# Swapping side chains on a minibinder for a HAD-IA family hydrolase

The target is a HAD-IA family hydrolase from Clostridia: MSIDTVLFDLDGTVADSLPLIKRTYKEVFQEMHIPWGDDEVMKYIGLPLRQIGGMMAGLGKEEEFFETYQRHYRKLHDQYLGVFPGTREMLTVLREKGFSLGLVTSKSRYGAEMTLSLIDLGPFFSVVVTVDDTELHKPHPDPVLLALEKLKKAPPEAIFVGDSPFDIGAGNRAGVTTIAVTWGMAVKEELLKYRPSFTVDTREELLHRIEELGR

The starting design is a 90-residue minibinder: MRDYRDALAGVEFENLEQIADALQAAVDDFFAGLDLDIIDFYMLFLAFEDQYRFIRDDLPGLTPAERDAGLRDVGRFYRDTAAEYRERQR

The two are predicted to dock like this:
């Protein structure tokens, strides 16, 4: 059966949010007196925020970190958030070709809705699965499988597109085709360690690959 | 990796900050010298969060003897997990 479904991560894949996220973490680390180090936190983007808080601020600090982050994130969001060039055009073509489109993000529902509203891409996605929707998160397959359940699709019918090891891990464990994009958080060499089905460097290449797999 | 009970010596279970500090030191010691990929690191960290929740939520309601046994079980978890990962890296 051919592929007719594409799931996307949000941050670093659809939303050009890395500058926003990095700025937000800088404010959090300063406020909470956490040493910034050598950008260590940035390699964990794609994981649930509370777990990043535990890893960076310490066990038991997860909720304080989460609340501090959300306060700064809301203040900075509209100023620093963008969308990758070519993304709306790609999504339009995919929709016109009859693909089912969904999002699977480690962002909270509130954060995902705020981002999608600003970049005006929400209407493209029939399903949005957030960190709030499952108990187990990426790299566990659970959020990917939930998105497919809501779309009434089987894993062999779907692609998961993401920019992090956690996306590739979740998609592979769910049994979907994984496409790693190199314009987000992780460099290509790191992504390849997690054995994505494909890697792509541009939105045009991504579109072409999805169209090939849909034939 | 040191016996986890040493990290908790003198810690009052009603003092969550002391518990968190002691566990953090043990977690830092566990990860010292391990070469883990980022997914393995994350999955292990989740397991340590589970141990923190067990100490925070479950141990205070037990007898002193049961709490001592629980701390030994947590220490064994850390030790056995460390041995497993060192074996995999050979």

The binder's third helix lies across a largely nonpolar site, running from target P139, P165, F166 and Y194 past Y44 and M55 to L59. Target Q51, E62 and H140 add polar groups. All structures here are computer predictions, and every outcome is calculated from the modelled interface, not measured. Each variant is built on the current lead, the best design so far, and compared with it.

## A20Q

Binder A20, in helix 2, has no steady target contact. Does A20Q improve binding, or is it a liability?

It improves predicted binding and becomes the current lead. Glutamine rests against target L59 and hydrogen-bonds to its backbone, apparently bridging a gap that alanine cannot.

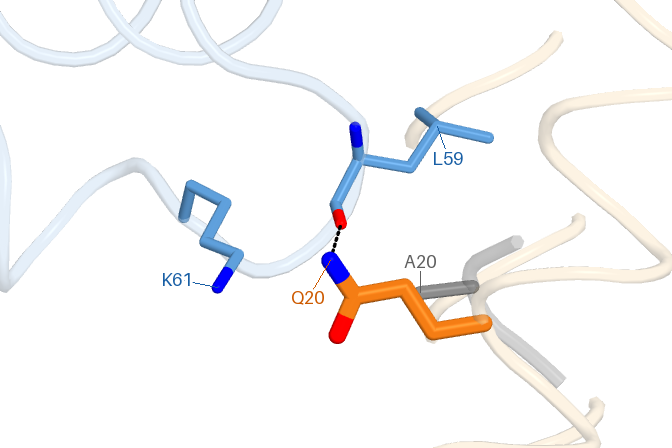
A20Q beside target L59 and K61, with the old side chain gray, the new one orange and target residues blue. Dashes in these pictures mark polar contacts in a single prediction; the description keeps to bonds found in a majority of the models.

## I39V/E49H

Binder I39 sits against target P139, P165, F166 and Y194. Binder E49 hydrogen-bonds to target Q51 and touches L59 and the like-charged E62. Would the binder bind better or worse after I39V/E49H?

Far worse, by prediction, so both swaps are dropped. No reliable bound arrangement emerges, and this variant alone cannot say which is responsible.

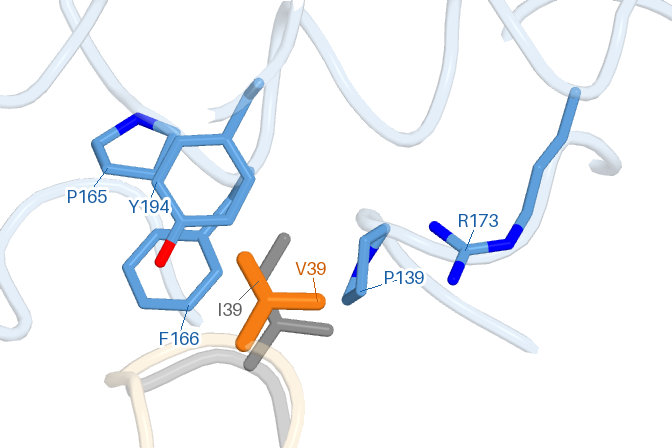
I39V with target P139, P165, F166, R173 and Y194.

## Q20H/I38F

Binder Q20 bonds to the target's L59 backbone, while binder I38 nestles among target K43, Y44, P165 and F166. Would ordering Q20H/I38F give me a better binder than I have now?

No, a much weaker one is predicted, and the current lead stays. The binder's placement becomes uncertain. Phenylalanine may crowd its pocket, or histidine may lose the backbone bond.

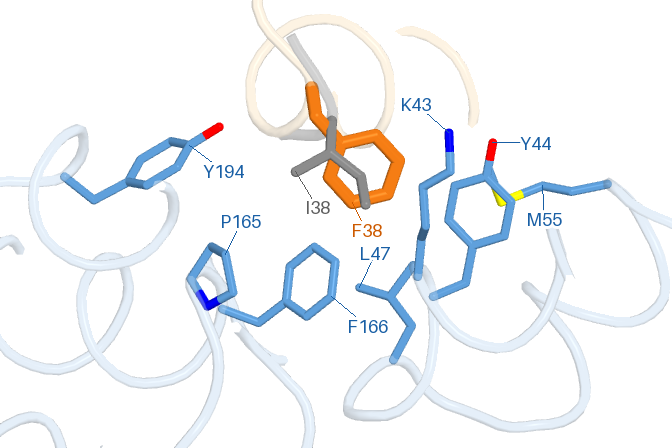
I38F with target K43, Y44, L47, M55, P165, F166 and Y194.

## I39M

Binder I39 contacts target P139, P165, F166 and Y194. Does I39M help binding or hurt it?

Neither; it is predicted to be neutral and is not kept. Methionine meets the same residues, suggesting that this patch of rings accepts more than one hydrophobic shape.

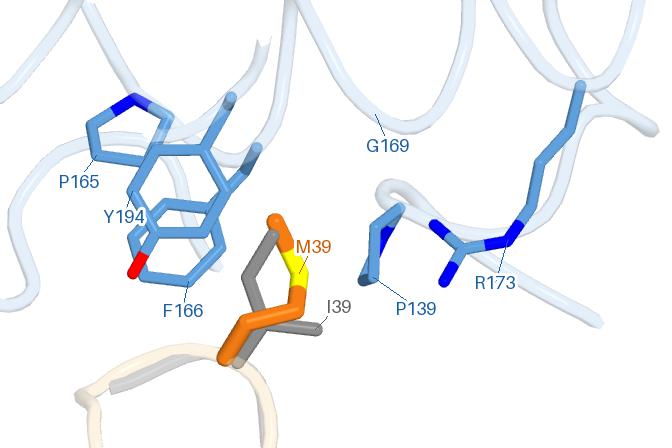
I39M with target P139, P165, F166, G169, R173 and Y194.

## Q20M

Binder Q20 touches target L59 and bonds to its backbone. Would binding be better or worse after Q20M?

Worse, the prediction says, so Q20 stays. Methionine finds no steady contact, although binder Y52 gains a bond to the same target backbone. Glutamine's amide, rather than length alone, probably accounts for its advantage.

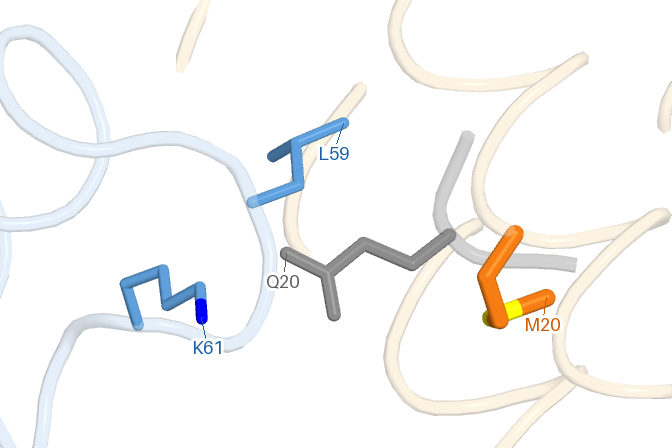
Q20M with target L59 and K61.

## L46Y

Binder L46, in helix 3, leans on target Q51. Would ordering L46Y get me a better binder?

No, a far worse one is expected, and L46 stays. With no dependable model of the complex, the cause is unclear, though tyrosine may be too bulky here.

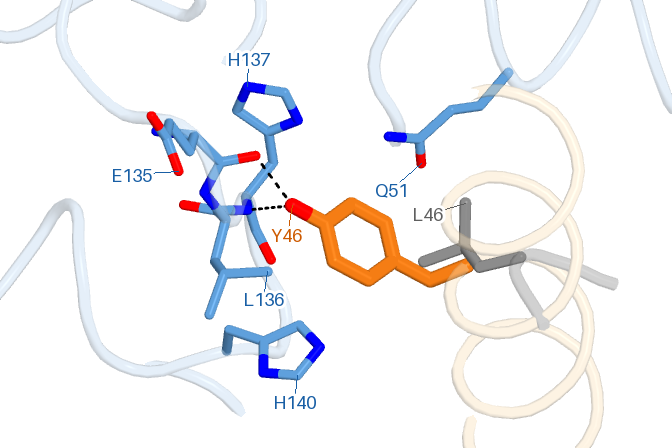
L46Y with target Q51, E135, L136, H137 and H140.

## F48Y

Binder F48, in helix 3, only grazes target L59. Is F48Y an improvement or a liability?

It is a large predicted liability and is discarded. The binder no longer docks convincingly. Target contacts do not explain this; perhaps the added hydroxyl disturbs the binder's own packing.

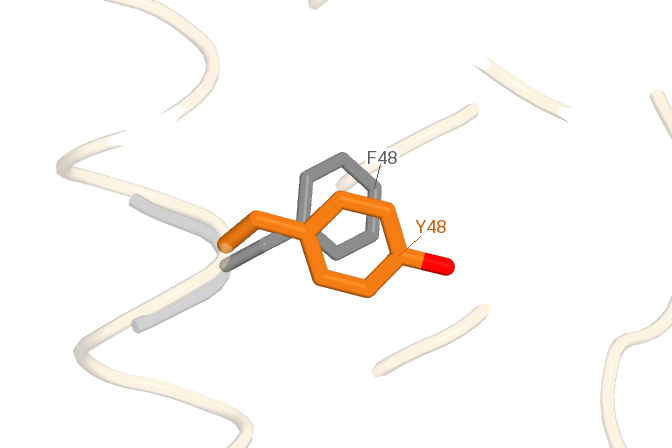
F48Y, with no target residue near enough to draw.

## F45Y/Y52I

Binder F45 covers target G54, M55 and L59, and binder Y52 lies on target L59 and G60. Would the binder bind better or worse after F45Y/Y52I?

Much worse, as modelled, and neither swap is kept. No trustworthy placement results. A hydroxyl may suit the nonpolar patch poorly, or isoleucine may cover the target loop less well, but the effects cannot be separated.

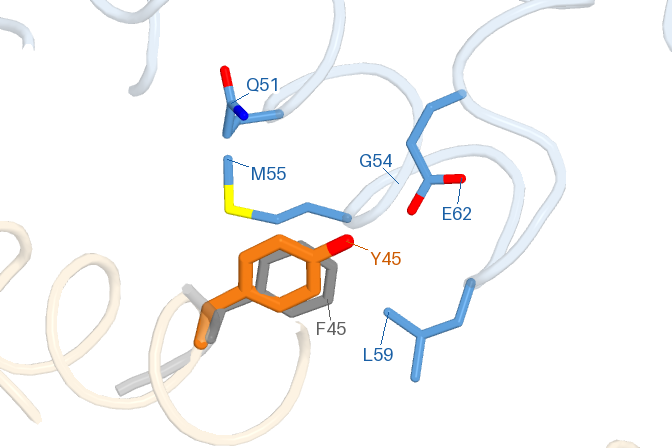
F45Y with target Q51, G54, M55, L59 and E62.

## E49Q/G75S

Binder E49 bonds to target Q51 and touches L59 and the negatively charged E62. Binder G75, in helix 4, has no steady contact. Would ordering E49Q/G75S give me a better binder?

Yes, a better one is predicted, and both swaps join the current lead. Binder Q49 still touches target L59 and now hydrogen-bonds to E62, while binder S75 makes no lasting contact. Trading charge repulsion for a hydrogen bond is a plausible reason, though neither swap is tested alone.

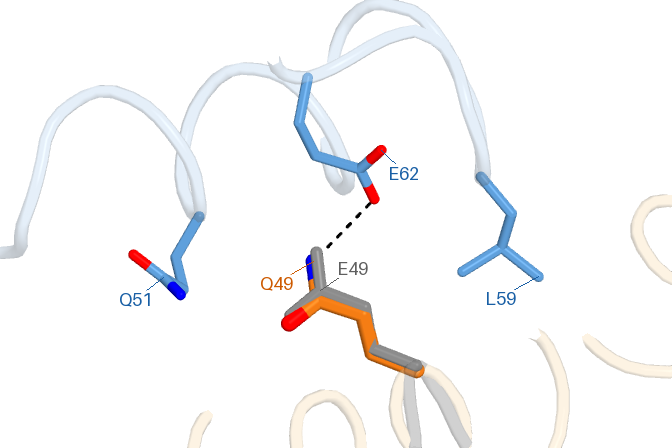
E49Q with target Q51, L59 and E62.

## L34D

Binder L34, in the loop before helix 3, has no steady target contact. Does L34D improve binding, or is it a liability?

It greatly improves predicted binding and becomes the current lead. D34 has no steady contact either, but binder M1 now meets target H140 and R173, and binder D3 hydrogen-bonds to H140. Binder Q24 loses its bond to the target's L59 backbone. The effect looks indirect, perhaps a loop adjustment that brings the binder's N-terminus to the target.

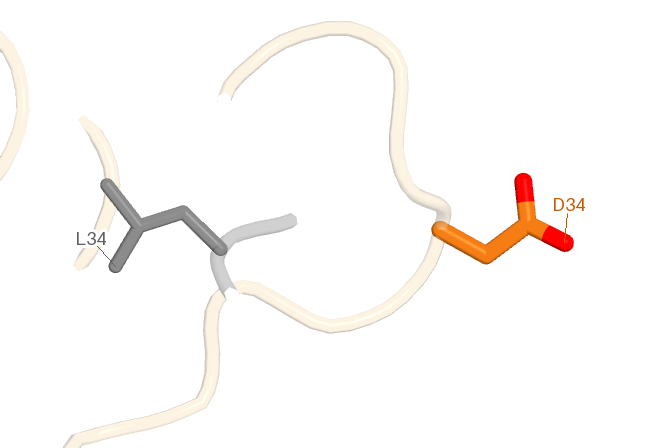
L34D, with the old binder laid onto the new pose and no target residue near enough to draw.

## M1F/F41P

Binder M1 touches target H140 and R173, and binder F41 rests on target Y44 and M55. Would binding be better or worse after M1F/F41P?

Worse, by prediction, so the current lead stands. F1 meets target P139 and R173, while P41 only brushes its former partners. Binder F48 gains contact with target L59, but binder Y78 loses its bond to the target's M55 backbone. Proline may cost packing and strain helix 3, though M1F could contribute.

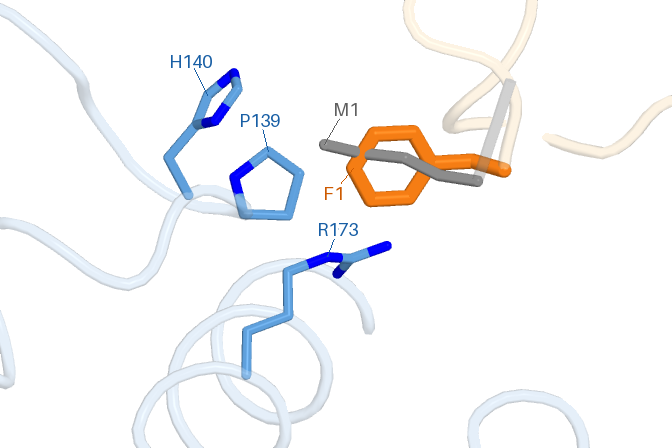
M1F with target P139, H140 and R173.

## D3N

Binder D3, near the N-terminus, hydrogen-bonds to target H140. Would ordering D3N give me a better binder?

No, an equivalent one is expected, so D3 stays. Asparagine scarcely reaches H140, and binder M1 loses touch with it too. Those contacts therefore seem unlikely to explain the whole gain from L34D.

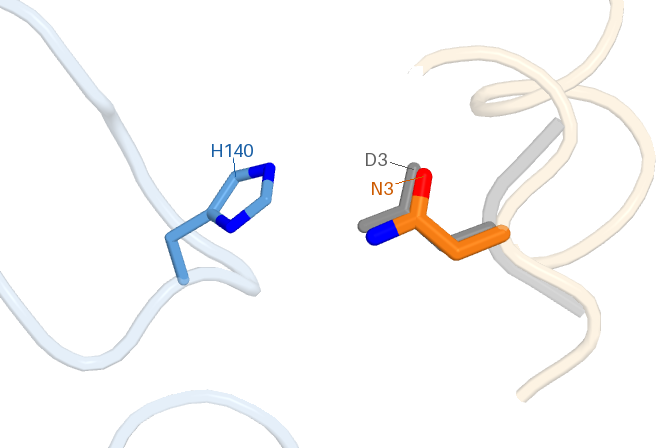
D3N with target H140.

## F45S/R90Y

Binder F45 lies against target Q51, G54, M55 and L59, while the binder's terminal R90 skims target D38. Does F45S/R90Y help binding or hurt it?

It badly hurts predicted binding and is dropped. S45 keeps only a faint contact with target Q51, whereas Y90 touches and hydrogen-bonds to target K43. Helix 3 gains contacts with target L47 and P48, but binder I38 leaves K43, and binder M1 and D3 leave target H140. Losing the aromatic ring is the likelier cause, though it is not isolated.

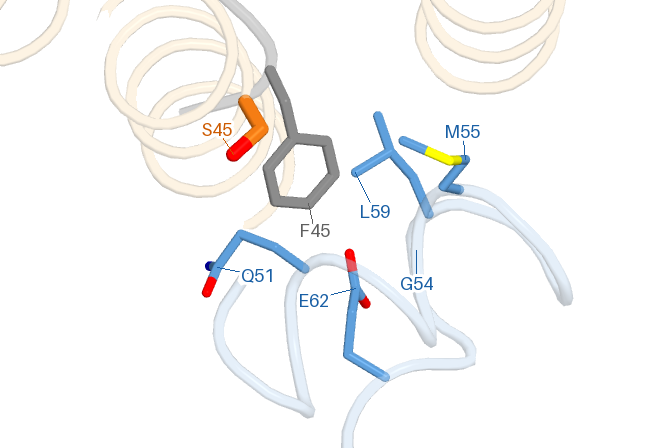
F45S with target Q51, G54, M55, L59 and E62.

## S75N

Binder S75 lightly touches target L59. Would the binder bind better or worse after S75N?

Neither; predicted binding is similar, and S75 stays. Asparagine settles against L59 and bonds to its backbone, a gain possibly offset by the cost of shedding water.

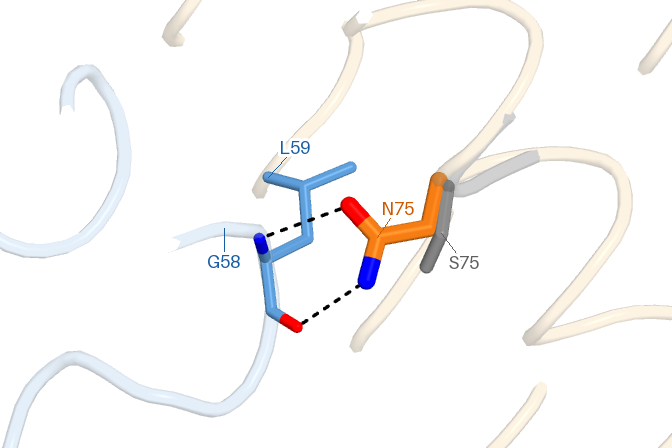
S75N with target G58 and L59.

## I38L

Binder I38 contacts target K43, Y44, P165 and F166. Would ordering I38L improve on the binder I have now?

No, the two are computed to be equivalent, so I38 stays. Leucine retains only Y44 and F166, while binder M1 loses target H140 and binder F41 loses target Y44. Hydrophobic contact with the aromatic rings may be enough at position 38.

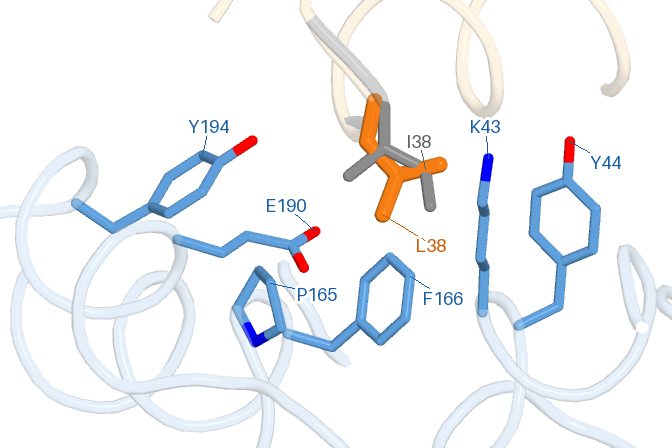
I38L with target K43, Y44, P165, F166, E190 and Y194.

## D37K

Binder D37, just before helix 3, touches and hydrogen-bonds to target Y194. Is D37K an improvement or a liability?

Neither; it is modelled as neutral and is not adopted. Lysine still touches Y194, which now bonds to the backbone of binder I38. That replacement bond may explain why reversing the charge matters little.

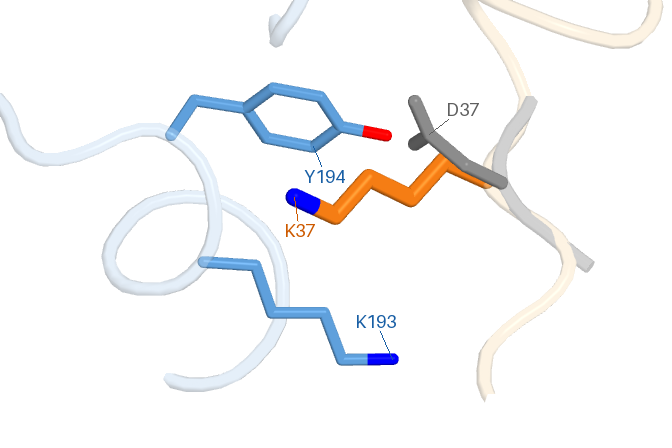
D37K with target K193 and Y194.

## I39V

Binder I39 rests on target P139, P165, F166 and Y194. Would binding be better or worse after I39V alone?

Neither, it is expected to be similar, and I39 stays. The smaller valine keeps the same partners. This points to E49H as the likelier problem in I39V/E49H, although the current lead has changed since then.

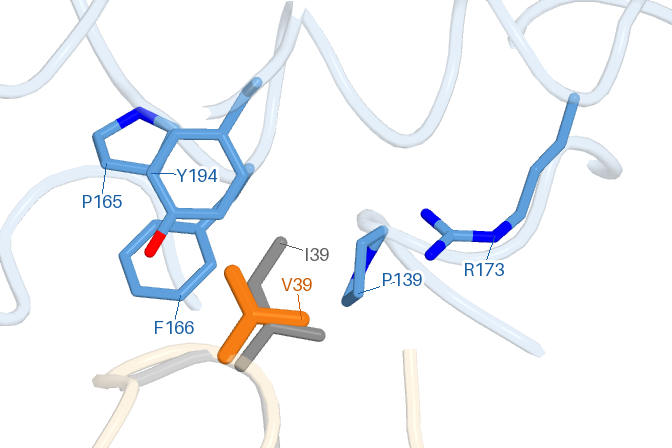
I39V with target P139, P165, F166, R173 and Y194.

## What does this target want from a binder?

The best design carries A20Q/L34D/E49Q/G75S and is predicted to bind far better than the start: MRDYRDALAGVEFENLEQIQDALQAAVDDFFAGDDLDIIDFYMLFLAFQDQYRFIRDDLPGLTPAERDAGLRDVSRFYRDTAAEYRERQR

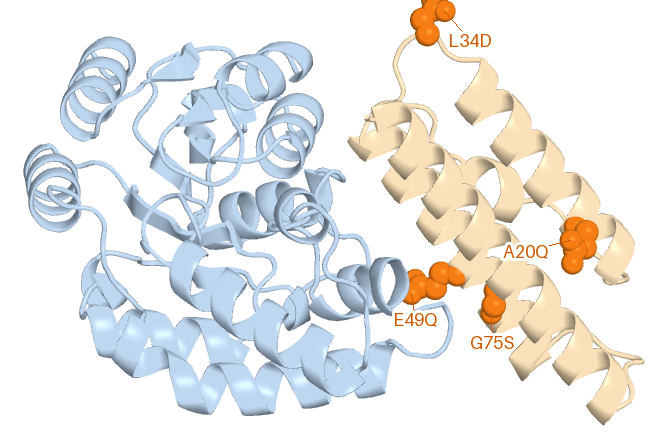
The whole final complex, with the target pale blue, the binder pale orange and side chains that differ from the start as orange spheres.

The predictions favor a hydrophobic face on helix 3. Binder positions 38 and 39 suit aliphatic side chains against the target's F166 patch, with leucine tolerated at 38 and methionine or valine at 39. The binder's aromatic F41, Y42, F45 and Y52 cover the surface around target M55 and L59. Binder M43 meets target P139 and H140, and binder L46 meets target Q51.

Around that face, they favor well-matched polar groups. Binder Q49, a neutral amide, bonds to target Q51 and E62. Binder Y78 bonds to the target's M55 backbone, and binder R86 forms a salt bridge with target E40. Aspartate is favored at binder position 34, apparently indirectly, and glutamine at 20, although its early contact is absent from the final interface.

The predictions disfavor tyrosine at binder positions 46 and 48 and methionine at 20. Paired swaps warn less certainly against replacing F45, or introducing proline at 41, phenylalanine at 38 or histidine at 49. An extra hydrogen bond alone does not ensure better predicted binding.